Q: What is the target, and where does the binder sit?

A: It is a putative inosine-5'-monophosphate dehydrogenase from Halanaerobium, possibly just one domain of it. The binder, a nanobody, covers a site made of helices, strands and loops. All structures and binding effects here are computed, not measured.

Q: The target sequence is: MKVKEIMTKDPITIDIKSDVKEATRLLSYHNIGRLLVVKDKKLIGIVTDGDLMIEHERETPIKDFMSENLILINKNQTIKEAAQIMAEHQISGLPVVNDKKNLVGIITVEDIIYRYLAKK

The starting nanobody is: QVQLVETGGGLVQAGGSLRLSCVASGGTSGIYAVGWFRQAPGKERDFVAGINLGTGRTYYQDSVKGRFTISRDNAKNTVYLQMNSLKPEDTAVYYCKAYVPTGGAFGPSIVVWGRGTLVTVSS

With each chain numbered sequentially, not by an antibody scheme, how do they meet?

A: Binder Y32, A33, F37, Y59 and Y99 gather around the target's helical patch of D49, G50, M53 and I54. Further along CDR3, binder F106 lies against target R34, L36 and I106 and forms a backbone hydrogen bond with target G33.

Q: What does the first trial, G50V+G104H+P108H, do?

A: Computed binding goes down sharply. Binder G50 in CDR2 and G104 in CDR3 start out grazing target I54 and S92, while P108 rests on target N31 and I32. The variant has no reliable pose. Added bulk may crowd the interface, but no single change can be blamed.

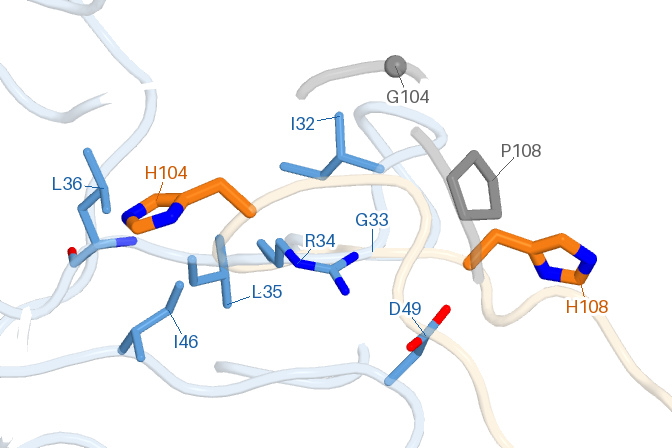
P108H and G104H, laid onto the earlier pose near target I32, R34 and D49, with old side chains gray, new ones orange and target residues blue. In every panel, a dashed line is a polar contact in that particular model; the text goes by what most predictions agree on, which may be fewer bonds.

Q: What about V34Y+P101L+G103N?

A: It is expected to hurt badly. The original residues only brush target M53, R34 and S92, respectively. With three larger side chains, the nanobody cannot be placed with confidence, so the starting design remains the current lead.

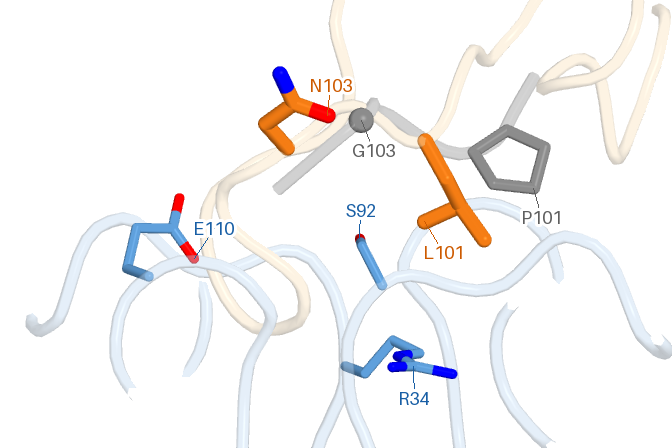
G103N and P101L beside target R34, S92 and E110.

Q: And P101R alone?

A: This change is expected to enhance affinity, and it becomes the current lead. The CDR3 proline hardly reaches target R34, and arginine puts a like charge near it, which does not explain the gain. Elsewhere, binder R57 and Y59 gain packing against target E55 and E57, while binder F106 loses target L36.

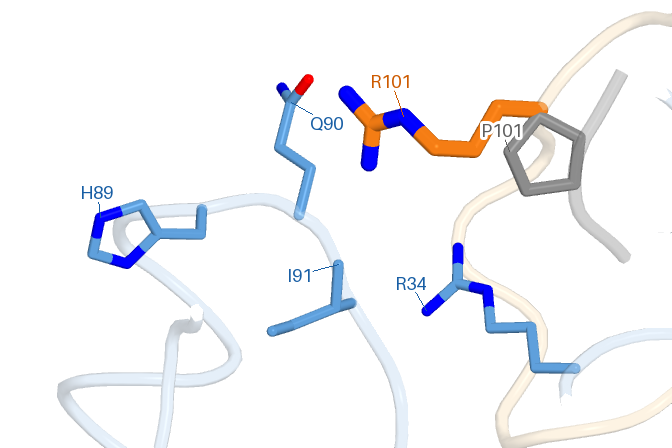
P101R with target R34, H89, Q90 and I91.

Q: What happens on adding G104R?

A: Computed binding is about level, so the change is left out. Glycine skims target R34 and S92, and arginine merely skims S92 and E110, forming no salt bridge with the latter.

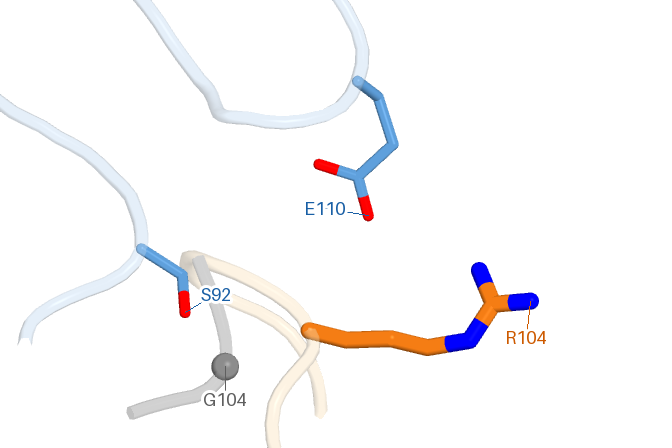
G104R near target S92 and E110.

Q: How does Y99W+G107A fare?

A: It is expected to reduce affinity greatly. In the current lead, binder Y99 lies across target D49, G50 and M53, and G107 sits lightly by target I32 and G33. No dependable pose emerges, perhaps because one or both CDR3 positions lack room to grow.

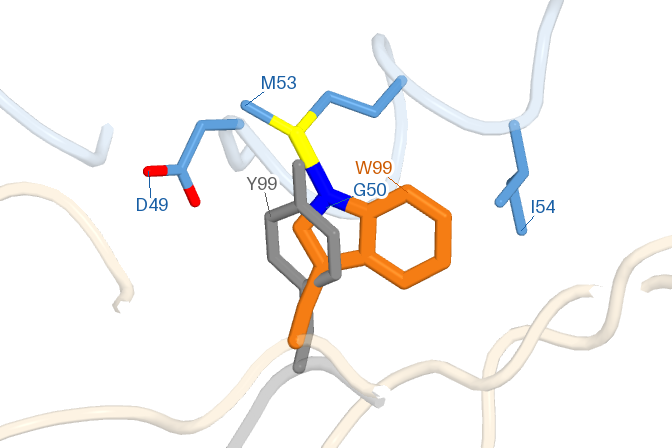
Y99W with target D49, G50, M53 and I54.

Q: And N52D+G107L?

A: Computed binding falls steeply. Binder N52 in CDR2 hydrogen-bonds to target D51, so aspartate there could bring two negative charges together, while leucine might not fit where G107 sits. Both are inferences, as the variant has no trustworthy pose.

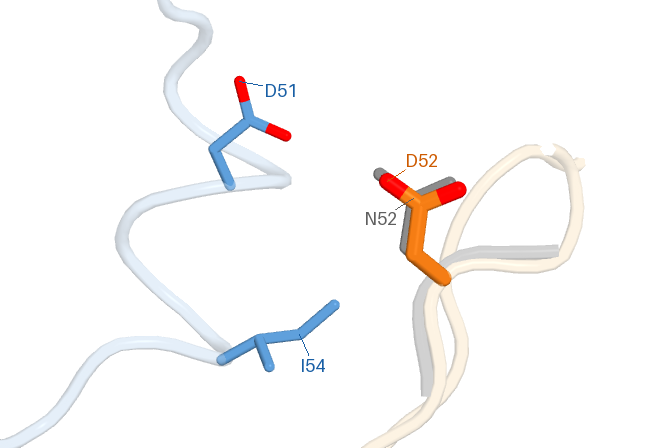
N52D, laid onto the earlier pose beside target D51 and I54.

Q: What comes of Y32E+A33V+G103P?

A: It is expected to help greatly, and all three changes carry forward. In CDR1, binder Y32 contacts target T48, D49 and G50; glutamate trades those contacts for a salt bridge with target R34. Valine at 33 keeps alanine's contact with target G50 and reaches the hydrophobic I54. Proline at 103 retains the backbone hydrogen bond to target S92 and may stiffen CDR3. Binder S29 and T55 also pick up target Q90 and S67. The trial cannot divide the credit.

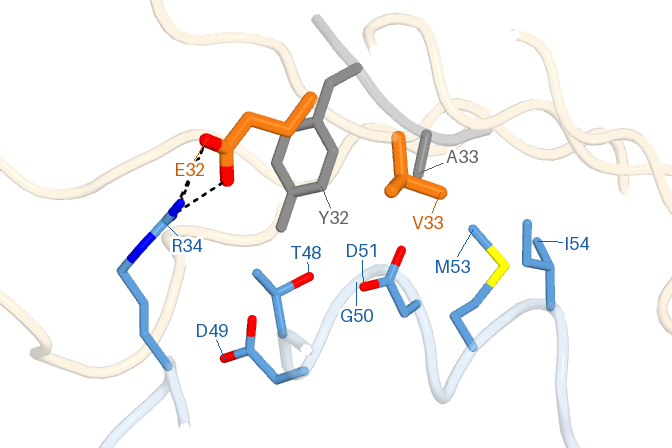
A33V and Y32E among target R34, T48, D49, G50 and I54.

Q: How about G50L+T55S+Y99Q?

A: A large drop in affinity is expected. The changes put bulk at binder G50 near target I54, trim the T55 that rests on target S67, and remove the Y99 ring from the helical patch. With no credible pose, the cause stays open.

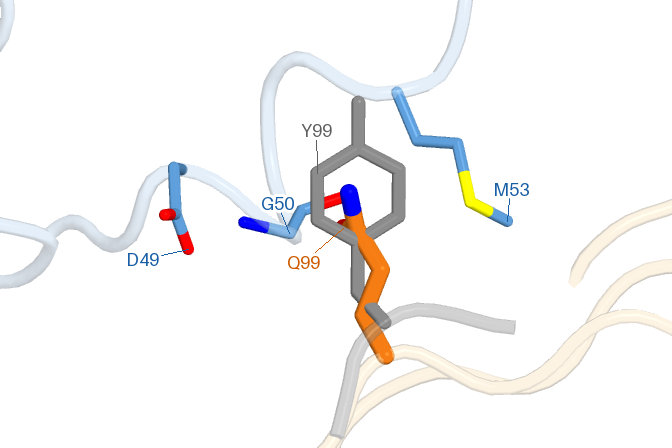
Y99Q with target D49, G50 and M53.

Q: What does Y59L do?

A: Predicted affinity holds about steady, and the current lead stays. This CDR2 tyrosine leans on target I54 and H56; leucine keeps I54 and exchanges H56 for E55. The ring seems dispensable here.

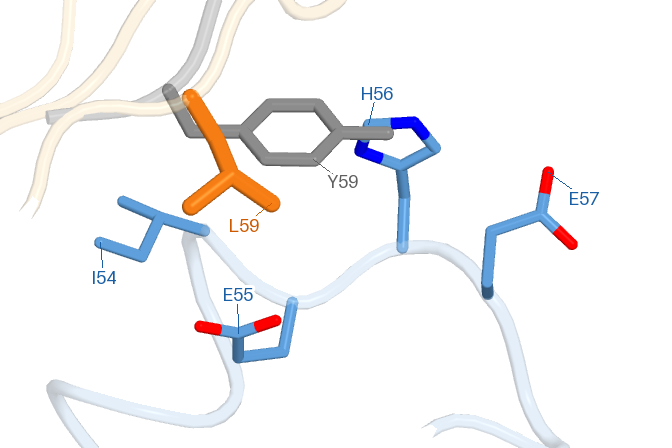
Y59L alongside target I54, E55, H56 and E57.

Q: And I51L+Y99G?

A: Computed binding goes down a long way. Either side chain at binder 51 only grazes target I54. Glycine at 99 gives up target D49 and G50 and scarcely reaches M53, which the binder's framework residues F37 and F47 also lose. Uncovering that patch is a plausible cause, though the changes are not separated.

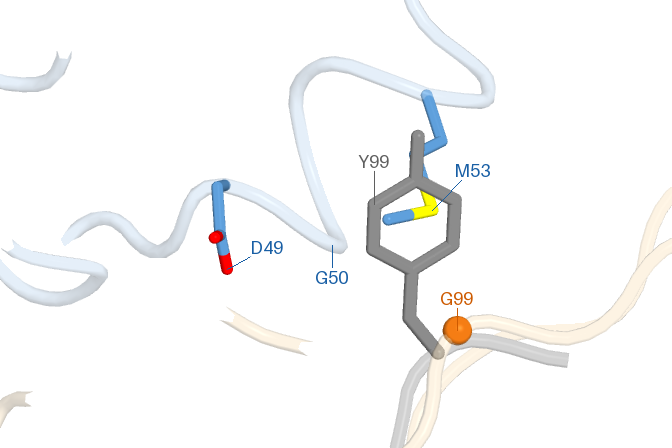
Y99G with target D49, G50 and M53.

Q: What about Y99L by itself?

A: It is expected to reduce affinity. Leucine still meets target D49 and M53 but loses G50. Glycine leaves the target's backbone exposed, and a flat ring probably covers it better than a branched side chain.

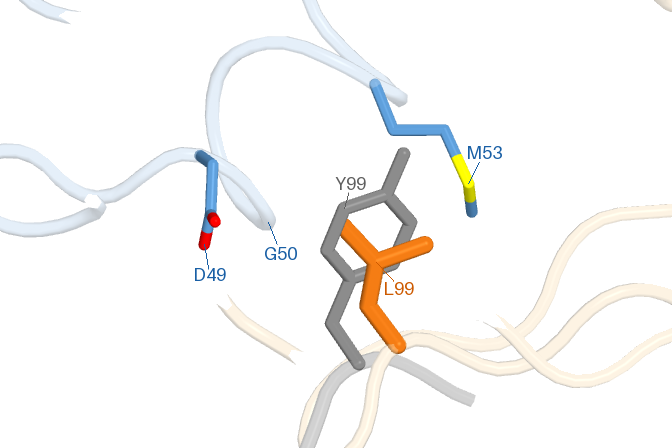
Y99L with target D49, G50 and M53.

Q: How does Y59K+P108I+S109T turn out?

A: This set is expected to hurt severely. Lysine at 59 keeps target I54 but loses H56, and isoleucine at 108 shifts from target N31 and I32 to I32 and G33. Threonine preserves serine's hydrogen bonds to target D49. Binder P103 also loses its bond to target S92, and binder R101 sits near the positive target R34, so the cost may be spread out.

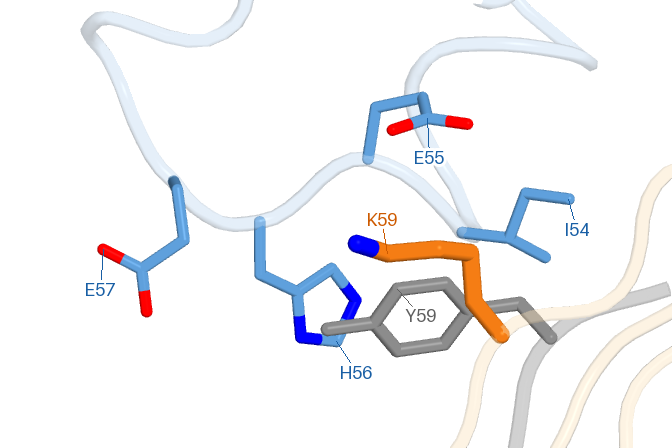
Y59K alongside target I54, E55, H56 and E57.

Q: And G104R+P108R?

A: Computed binding goes up, making this the current lead. Arginine at 108 keeps proline's packing against target N31 and I32 and adds a hydrogen bond to N31, although binder G107 loses its backbone bond to target G33. R104 only brushes target S92. Since G104R alone is neutral on an earlier design, P108R is the likelier contributor.

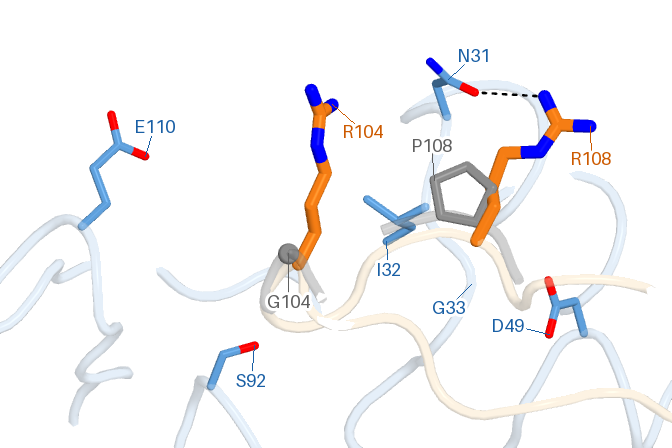
P108R and G104R with target N31, I32, S92 and E110.

Q: What is the effect of V33I?

A: It is expected to hurt. Isoleucine adds target M53 to valine's contacts with G50 and I54, but binder Y59 loses its packing and hydrogen bond with target E57. The extra bulk may nudge the neighboring CDR2 out of place.

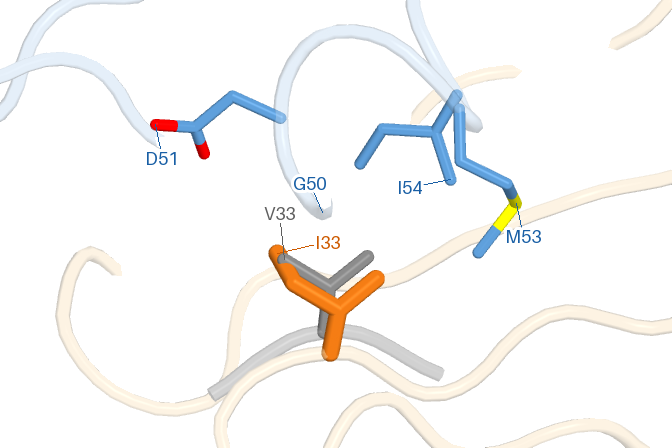
V33I beside target G50, D51, M53 and I54.

Q: What about Y99N+R104S?

A: Computed binding goes down. Asparagine at 99 holds target G50 but loses D49 and M53, while either residue at 104 hardly meets target S92. The missing ring is the more plausible cause.

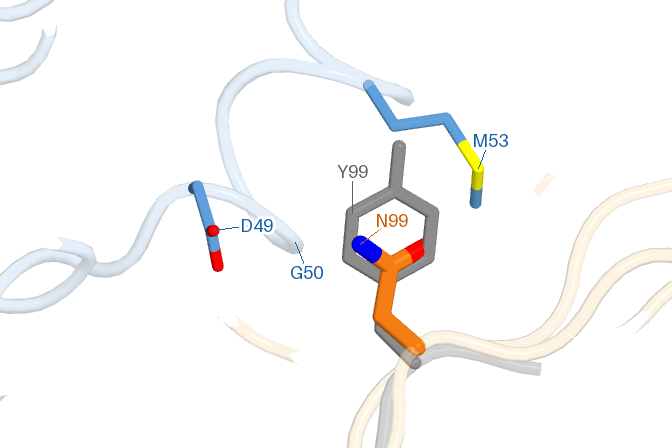
Y99N with target D49, G50 and M53.

Q: And R101D+A105I?

A: The pair is expected to reduce affinity. Aspartate swaps arginine's packing against target I91 for a salt bridge with R34. Isoleucine moves onto target G93, L94, P95 and I106, abandoning alanine's contacts with S92 and T108, including a backbone hydrogen bond. Binder F106 also loses target R34 and G93. This rearrangement may outweigh the new charge pair.

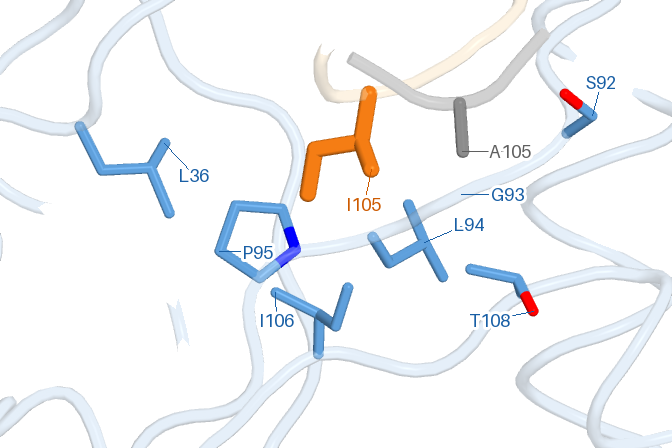
A105I among target S92, G93, L94, P95, I106 and T108.

Q: How does Y59D+T102S+F106L fare?

A: Computed binding is essentially unchanged, so the current lead stands. Aspartate at 59 loses target I54, H56 and E57 and sits near the negative E55. Position 102 still just skims target S92. Leucine at 106 loses target L36 and G93 but adds a backbone hydrogen bond with R34. The contacts do not clearly explain why the losses cost so little.

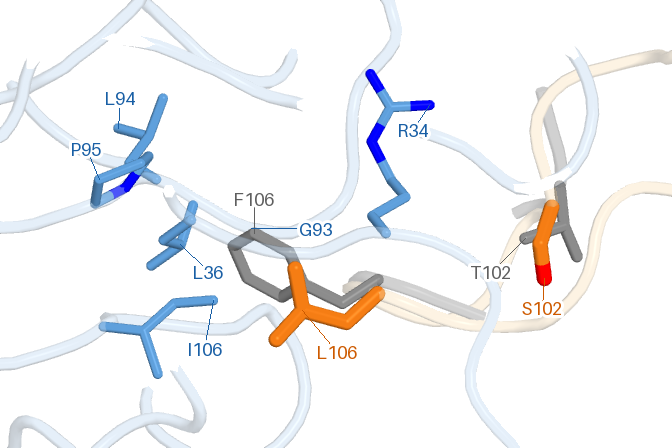
F106L and T102S, with target R34, L36, G93 and I106.

Q: Which design is best overall?

A: It carries Y32E+A33V+P101R+G103P+G104R+P108R, has a confidently modelled interface, and is predicted to bind far better than the start. Its sequence is: QVQLVETGGGLVQAGGSLRLSCVASGGTSGIEVVGWFRQAPGKERDFVAGINLGTGRTYYQDSVKGRFTISRDNAKNTVYLQMNSLKPEDTAVYYCKAYVRTPRAFGRSIVVWGRGTLVTVSS

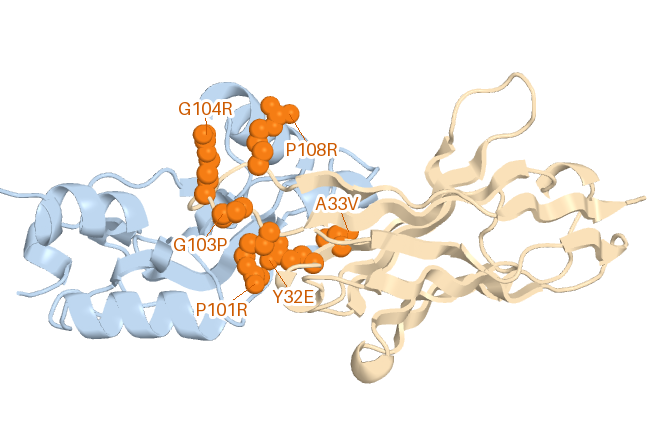
The final complex, with the target pale blue, the binder pale orange and side chains that differ from the start as orange spheres.

Q: What does this target want from a binder?

A: The predictions favor tyrosine at binder 99, spanning target D49, G50 and M53, and valine over isoleucine at 33. They favor E32, V33 and P103 as a set, which supplies an acid for target R34, modest hydrophobic bulk for I54 and a backbone bond to S92. Arginine suits binder 101 and probably 108, where it bonds to target N31. A small alanine at 105 and a hydrophobic residue at 106 appear to keep CDR3 seated, while 59 and 104 tolerate some variety.

The predictions argue most consistently against replacing binder Y99. On the evidence of combined changes only, they also discourage enlarging binder G50 or G107, or putting an acid at 52 opposite target D51.